The target is the hydrogenase maturation protein HypC from Actinomycetes.

Target sequence: MCLGELAQVTEVGPSTAVVSSGDRIRTVSLLTLADRLTPGDWVLTHSGFALARLTPEEAREAAALRATSPTIPERPR

Starting antibody Fv, with heavy (HC) and light (LC) chains each numbered sequentially: VH: EVKLDETGGGLVQPGRPMKLSCVASGFAFELNQVNWVRQSPEKGLEWVAQIRAKYEGGETYYSDSVKGRFTISRDDSKSSVYLQMNNLRVEDMGIYYCTGGPGFGQYWGQGTSVTVSS VL: DVVMTQTPLSLPVSLGDQASISCRSSQSLENEDELSNLRWYLQKPGQSPKVLIYKASSLASGVPDRFSGSGSGTDFTLKISRVEAEDLGVYFCSQSSHLPHTFGGGTKLEIK

Computed backbone of the complex, before any changes:
């Protein structure tokens, strides 16, 4: 089961955003997200969509929970 | 203001160990990967090691030239990353930079000099 | 390993000239799902590298708009529309789409 991937917003467009996680930079759709994004915000992503906007504190809390998880999504390279 | 501050460099004899430290501030250190990069006149800029954020699994990666000799580690409570360098060789000498932030190479420290001399 | 080939090695200019620096990778830095993870840096004597361009074409914060980056896949270009004295130094490209991360050999931008 995937909790969604944590990523940081680097650019915001009208219907898409550019996000980064690790060494990957990708475009995600904002179609399912009601919140406005600003560069520097964090998002949970899944299947090319931004699912939730996180404040920096919420991102730290999400990251802390994932750091203690026995299962972490693997990324193909 | 983002700041990365490397310490621990100096003069060391071949075969001896040395540990570098890097203290970060001004960005979400625990959410970002950190890399060590070194610079020498002979080889230019050379990536040395990476440690991923703990939420990504905290995985470590090394260049072939340092595998088995160097260990990268992090302490998020101190916003710090370390590079333990064992069995140093003359070809390891150079300026060592800690680089972090969103993605590789976004923020750089001023570097710490490592001189390996017999 | 991905080899980053930078040309020219030295680029003498007069202030106010346009400058163009090339960086080529031995493998593609992008795919269907991921953008090119290519950065350009300026390093002045006694300083660490400072990022100018990320994602091949995006200006880093505080970087003047006389700098521009272009390219995708394997061929990348940094341009300076009008060189100023503060732009002199050594320019590097880097890729972080693949491990190991690798750098170009540098281009020294200097006065004729």
């Amino acid at each position: 089961m995937c909790l969604g991937e944590l990523a940081q917003v680097t650019e915001v467009g009208p219907s898409t955003a550019v996000v980064s996680s690790g060494d990957r930079i990708r475009t995600v759709s904002l179609l399912t997200l009601a919140d406005r994004l600003t560069p520097g915000d964090w998002v949970l992503t899944h299947s090319g969509f931004a699912l939730a906007r996180l404040t920096p504190e919420e991102a730290r809390e999400a990251a802390a929970l994932r750091a203690t998880s026995p299962t972490i999504p693997e990324r193909p390279r | 203001e983002v700041k990365l501050d490397e310490t621990g460099g100096g003069l060391v004899q071949p075969g001896r160990p040395m540990k570098l430290s890097c203290v970060a501030s001004g960005f979400a250190f625990e959410l970002n990967q950190v890399n060590w990069v070194r610079q020498s006149p002979e080889k230019g800029l050379e990536w040395v090691a990476q440690i991923r954020a703990k939420y990504e699994g905290g995985e470590t990666y090394y260049s072939d030239s340092v595998k088995g000799r160097f260990t990268i580690s992090r302490d998020d409570s101190k916003s710090s990353v370390y590079l333990q360098m064992n069995n140093l060789r003359v070809e390891d000498m150079g300026i060592y930079y800690c680089t972090g932030g969103p993605g590789f190479g976004q923020y750089w420290g001023q570097g710490t000099s490592v001189t390996v001399s017999s | 390993d991905v080899v980053m080939t930078q040309t020219p090695l030295s680029l003498p200019v007069s202030l106010g000239d346009q400058a163009s620096i090339s960086c080529r990778s031995s493998q593609s830095l992008e795919n269907e799902d991921e953008l090119s993870n290519l950065r350009w840096y300026l390093q002045k004597p006694g300083q660490s590298p400072k990022v100018l361009i990320y994602k091949a074409s995006s200006l880093a914060s505080g970087v003047p708009d006389r700098f521009s980056g272009s390219g995708s896949g394997t061929d990348f270009t940094l341009k300076i529309s009008r060189v100023e004295a503060e732009d002199l130094g050594v320019y590097f490209c880097s890729q972080s789409s693949h491990l190991p991360h690798t750098f170009g050999g540098g281009t020294k931008l200097e006065i004729k």

All structures and binding outcomes here are computed predictions, not measurements.

## HC R52Q + Y55R

HC R52Q + Y55R is evaluated for its effect on binding, and the prediction is strongly unfavorable. In the parent sequence, HC R52 sits near the like-charged target R75, while HC Y55 rests against target L6, A63 and R66. The mutant cannot be placed reliably. Losing the aromatic ring may outweigh any relief of repulsion.

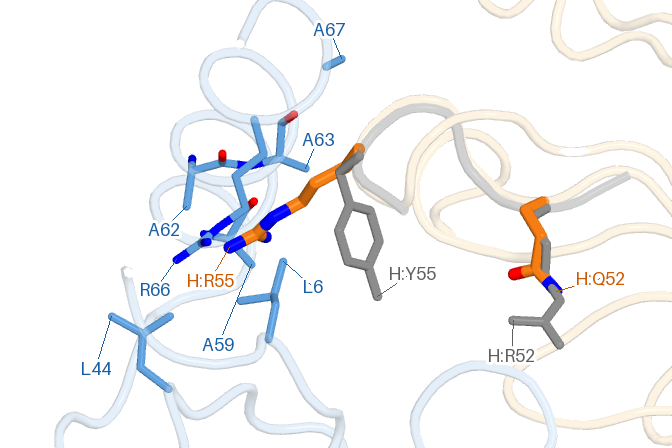
HC R52Q + Y55R laid onto the parent pose, with old side chains gray, new ones orange and target residues, including L6, A63 and R66, blue. These views use one predicted model apiece and draw its polar contacts as dashes; the description keeps to bonds found in a majority of the models.

## HC L31Q + K54S

Honestly, the HC L31Q + K54S mutant looks like a large step backward in predicted binding. HC L31 lies against target W42 and A59, whereas HC K54 only grazes target A67. No dependable pose emerges, plausibly because polar glutamine suits the leucine's hydrophobic patch poorly.

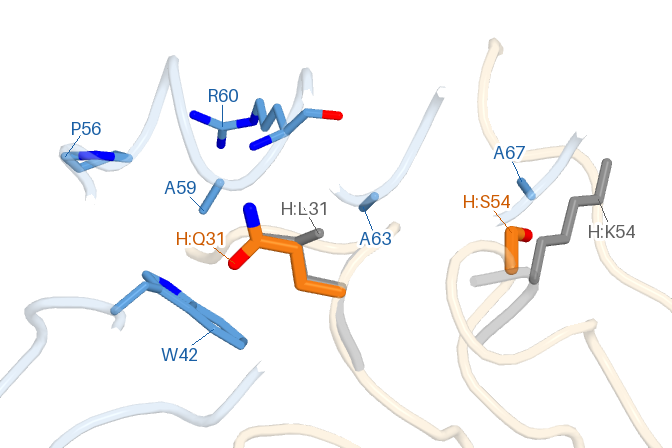
HC L31Q + K54S laid onto the parent pose, near target W42, A59 and A67.

## LC D33G + L35K

In this binder, LC D33G + L35K sharply reduces predicted binding. LC D33 is peripheral, but LC L35 both leans on target I25 and shares a backbone hydrogen bond with it. The mutant's placement is uncertain. A flexible glycine and a charged lysine could each unsettle this pairing with the target strand.

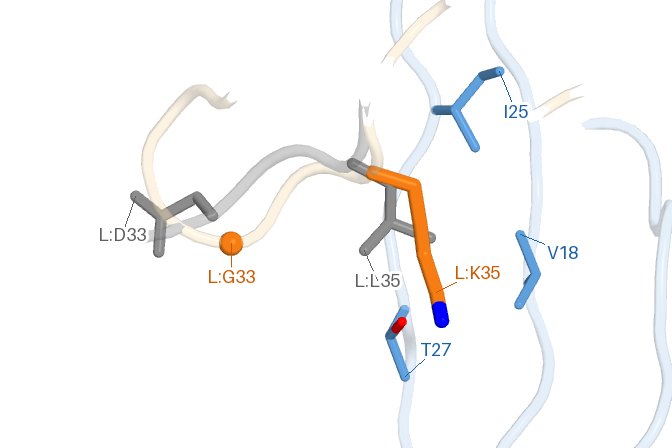
LC D33G + L35K with target V18, I25 and T27.

## HC A28I

The predicted effect of HC A28I is improved target engagement. Alanine scarcely reaches target R60, while isoleucine settles against both P56 and R60, suggesting that the larger hydrophobic group covers this helix better. Elsewhere, LC L35 gains contact with target R26 and LC Y54 bonds to the target T10 backbone, while HC L31 loses target R60 and HC E56 its bond to target G22. This mutant becomes the parent sequence.

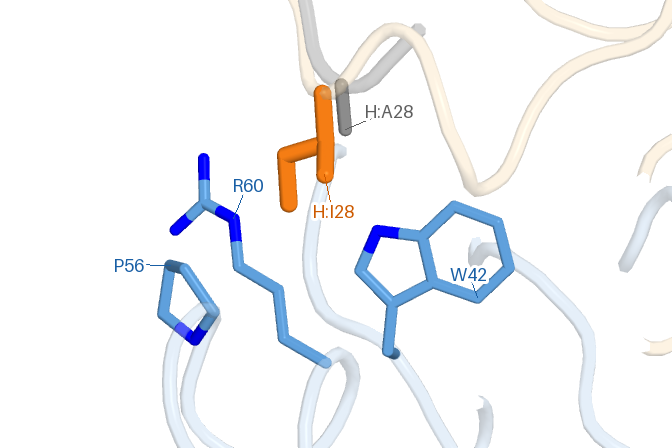
HC A28I with target W42, P56 and R60.

## LC S58W

Against the target, the LC S58W form is predicted to perform worse than the parent sequence. Serine hydrogen-bonds to target E11, whereas tryptophan lies against E11 and V18. The pose shifts, LC E34 leaves target R24, and LC L35 loses its packing and backbone bond with target I25. The ring seems too bulky for the original arrangement.

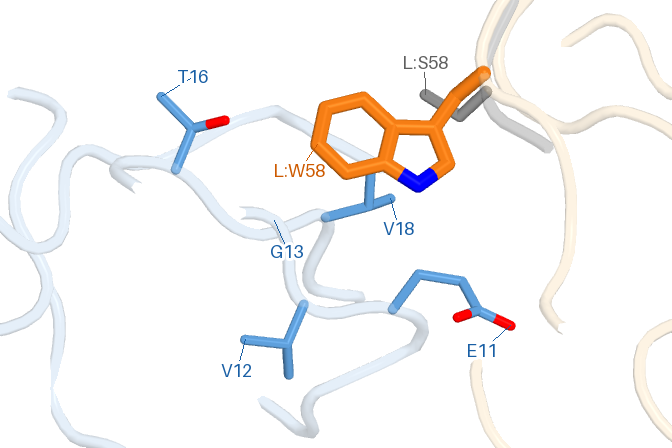
LC S58W near target E11 and V18, with the parent binder laid onto the new pose.

## HC N32Y + Y55S

When HC N32Y + Y55S is evaluated for binding, the computed call is unfavorable. HC Y32 turns marginal contacts into a hydrogen bond with target Q8 and packing against W42. However, HC S55 retains only target A63, giving up L6 and R66. The lost coverage may cost more than the new tyrosine supplies.

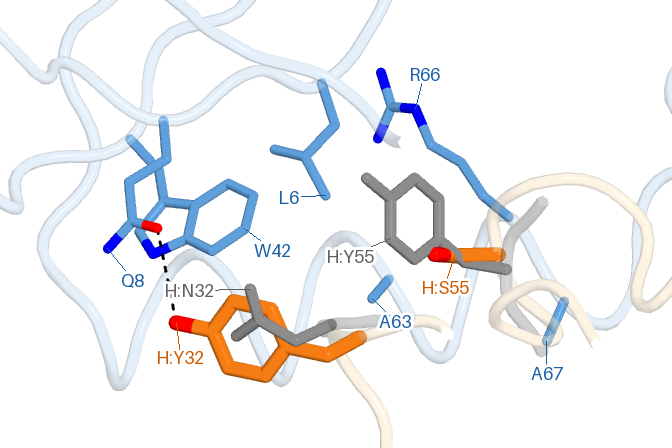
HC N32Y + Y55S with target L6, Q8, W42, A63 and R66.

## HC L31F + N32T

The HC L31F + N32T mutant looks like a step backward in the prediction. HC F31 keeps target W42 and A59 and adds A63, while HC T32 makes no lasting contact. Although contacts appear around target D23, HC I28 loses its packing with target P56, and HC E30 with target R60. The larger ring may displace its neighbors.

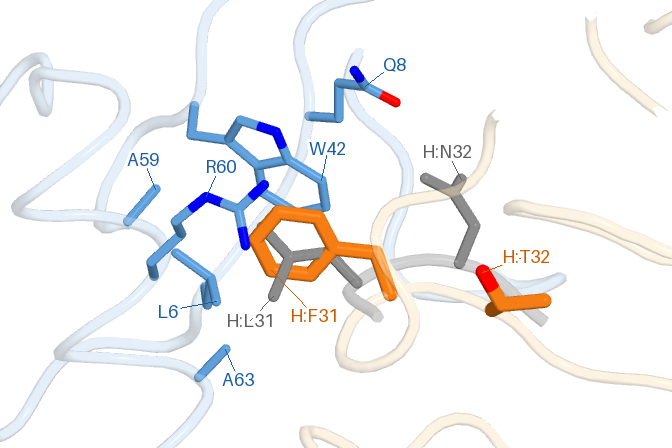
HC L31F + N32T with target Q8, W42, A59 and A63.

## HC Y55K + LC S96A

Here, HC Y55K + LC S96A greatly reduces modelled binding. LC S96 only brushes target D23, whereas HC Y55 spans target L6, A63 and R66. The mutant has no trustworthy pose, but a lysine near target R66 could add repulsion while removing aromatic packing.

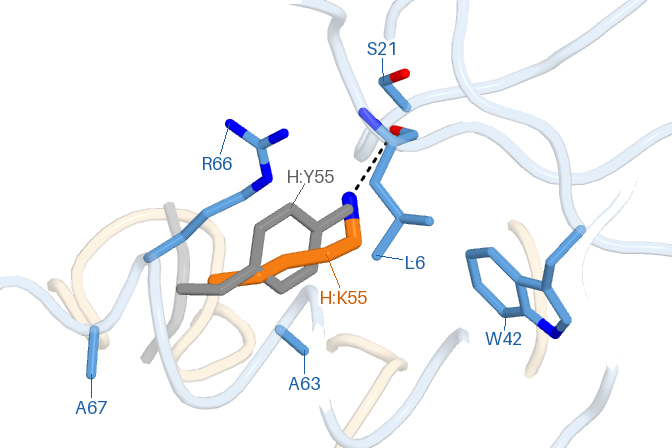
HC Y55K with target L6, A63 and R66.

## HC Y55R + LC E34W

With HC Y55R + LC E34W, predicted engagement is reduced relative to the parent sequence. HC R55 keeps target L6 and A63 and hydrogen-bonds to S21 and the L6 backbone, but loses R66. LC W34 meets target R24 as glutamate did, without the complementary charge. Extra hydrogen bonds apparently do not make up for these losses.

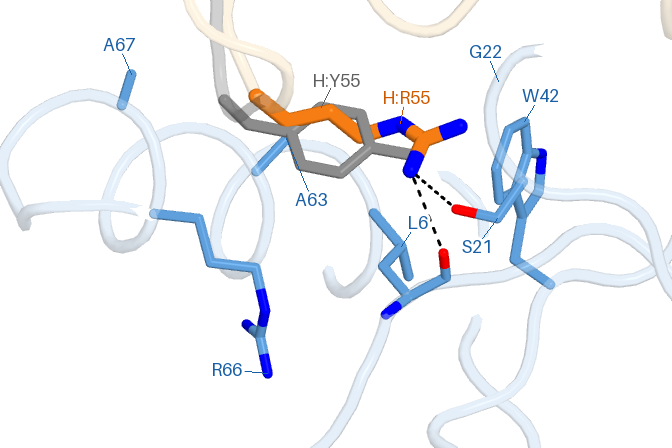
HC Y55R with target L6, S21, A63 and R66.

## HC N32G

HC N32G is assessed for binding, and the prediction is unfavorable. Asparagine lightly touches target Q8 and W42, and glycine makes no steady contact. So small a difference explains little, though glycine may loosen the loop.

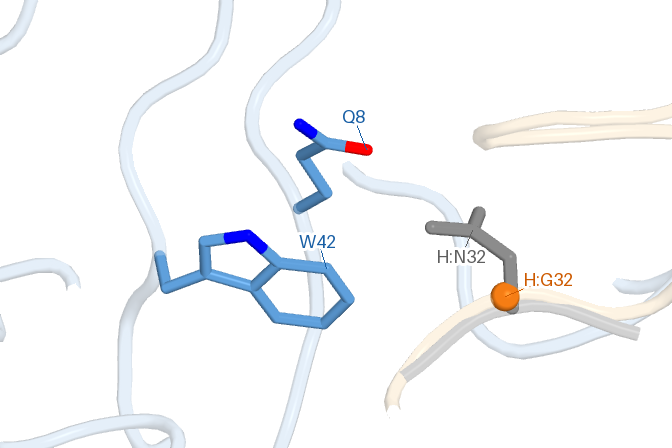
HC N32G with target Q8 and W42.

## HC E56Q + G103K

Honestly, the HC E56Q + G103K mutant looks like an improvement in predicted binding. HC Q56 hydrogen-bonds to target S21, which glutamate only skimmed. HC position 103 trades faint contact with target S20 and G22 for faint contact with Q8, and neighboring HC F104 gains packing against target T10. Some contacts fade, including the LC Y54 bond to that threonine. Either mutation could be responsible, and both join the parent sequence.

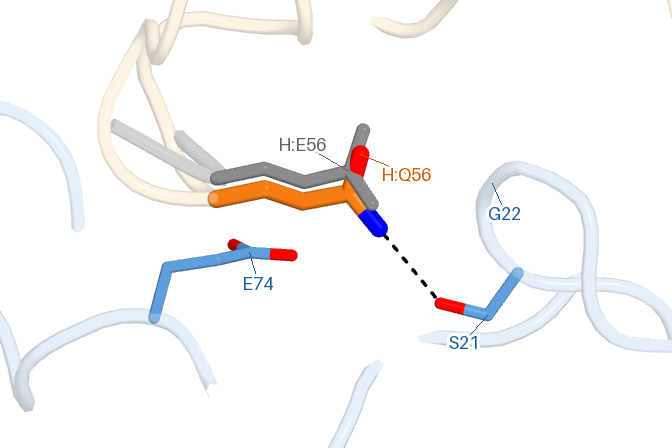
HC E56Q with target S21, G22 and E74.

## HC E30Y

In this binder, HC E30Y severely reduces predicted binding. Tyrosine still lies against target R60 and reaches A63, but glutamate's salt bridge to R60 is gone. HC I28 also loses target P56 and R60, and HC L31 loses target A59. The charge pair probably helps hold this loop against the helix.

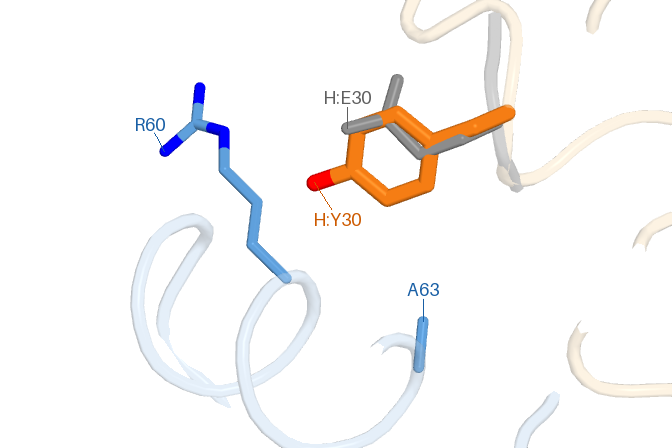
HC E30Y with target R60 and A63.

## HC N32Q + G105K

The computed effect of HC N32Q + G105K is improved engagement. Neither position has a persistent contact in the current parent sequence. Glutamine, one carbon longer than asparagine, now hydrogen-bonds to target Q8, while HC K105 finds no regular partner. HC F104 gains target D23, and LC N37 loses target I25. The added reach is a plausible cause, though it is not tested alone. Both mutations are carried forward.

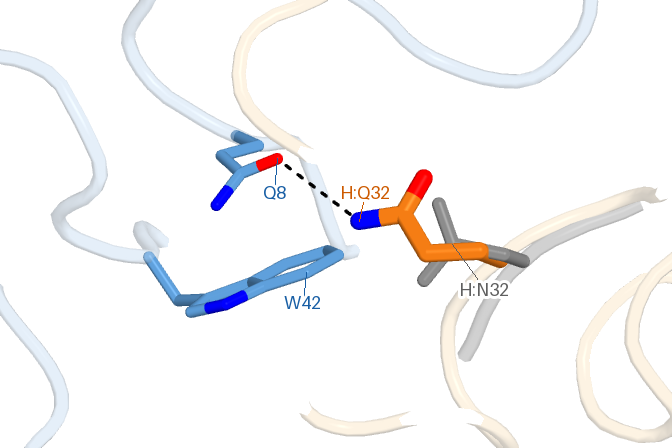
HC N32Q with target Q8 and W42.

## HC Q50N + K54F

Against the target, the HC Q50N + K54F form is expected to perform far worse than the parent sequence. HC N50 loses glutamine's hydrogen bond to target D23, presumably because it is too short. HC K54 by now rests on target A67, which phenylalanine hardly reaches, and HC K103 loses target P39. Both mutations may contribute.

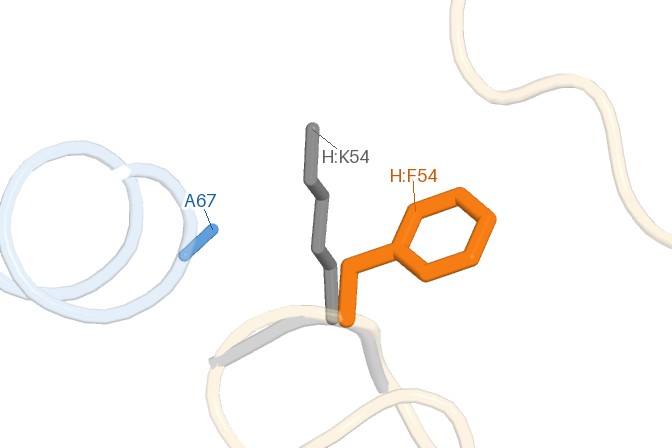
HC K54F with target A67.

## HC Q33N

HC Q33N is evaluated for binding, and the computed call is unfavorable. Glutamine fits against target G22 and hydrogen-bonds to D23, whereas asparagine merely grazes both. Since the amide group is retained, side-chain length is the likely issue.

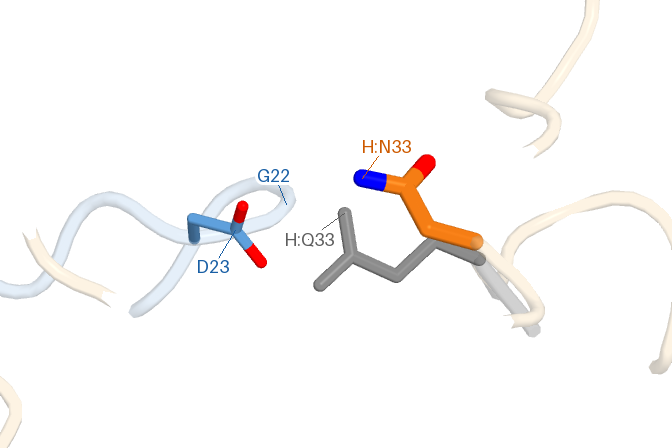
HC Q33N with target G22 and D23.

## HC L31D + K103Y

The HC L31D + K103Y mutant looks like a step backward in modelled binding. HC D31 keeps target W42 but loses A59. HC Y103 lies against target T10, S20 and I25, replacing lysine's contacts with P39 and G40 and its backbone bond to Q8. HC E30 loses its salt bridge to target R60, and HC Q56 its bond to target S21. A charge on the hydrophobic patch, the relocated side chain, or both may disturb the fit.

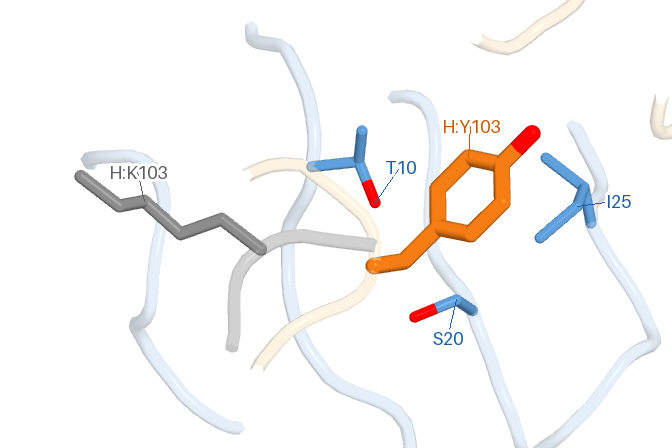
HC K103Y near target T10, S20 and I25, with the parent binder laid onto the new pose.

## The resulting design

The best design carries HC A28I + N32Q + E56Q + G103K + G105K. It is predicted to bind far better than the start, with moderate confidence in the modelled interface.

Final sequence: VH: EVKLDETGGGLVQPGRPMKLSCVASGFIFELQQVNWVRQSPEKGLEWVAQIRAKYQGGETYYSDSVKGRFTISRDDSKSSVYLQMNNLRVEDMGIYYCTGGPKFKQYWGQGTSVTVSS VL: DVVMTQTPLSLPVSLGDQASISCRSSQSLENEDELSNLRWYLQKPGQSPKVLIYKASSLASGVPDRFSGSGSGTDFTLKISRVEAEDLGVYFCSQSSHLPHTFGGGTKLEIK

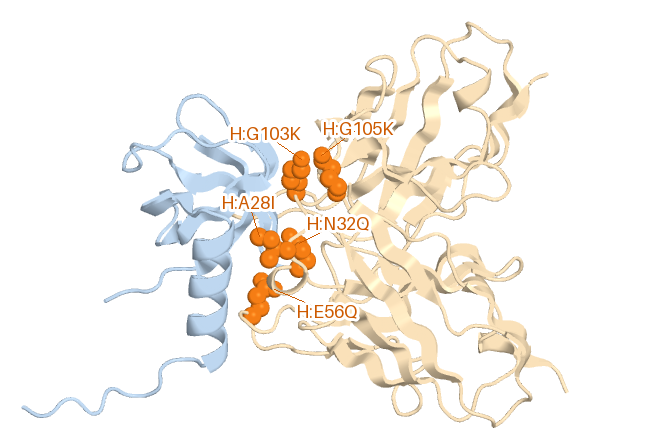
The whole final complex, with the target pale blue, the binder pale orange and the mutated side chains as orange spheres.

## What the predictions favor

Along the target helix and nearby W42, the predictions favor aliphatic side chains at HC 28 and 31, glutamate at HC 30 to pair with target R60, and tyrosine at HC 55 across target L6, A63 and R66.

At the polar sites, they favor glutamine's long, neutral amide: HC Q33 and Q50 reach target D23, HC Q32 reaches target Q8, and HC Q56 reaches target S21. Of these, only HC Q33 is tested alone. LC H101 and N37 also bond to target D23, while HC K103 and F104 cover adjoining surface.

On the target strands, the favored design keeps hydrophobic LC L35 paired with target I25, and positive LC K55 and small, polar LC S58 facing target E11.

The predictions argue against removing the HC E30 salt bridge, shortening HC Q33, or placing glycine at HC 32 or tryptophan at LC 58. Paired mutations also caution against replacing HC L31, HC Q50, HC Y55 or LC L35. New contacts seldom appear to compensate for disturbing these anchors.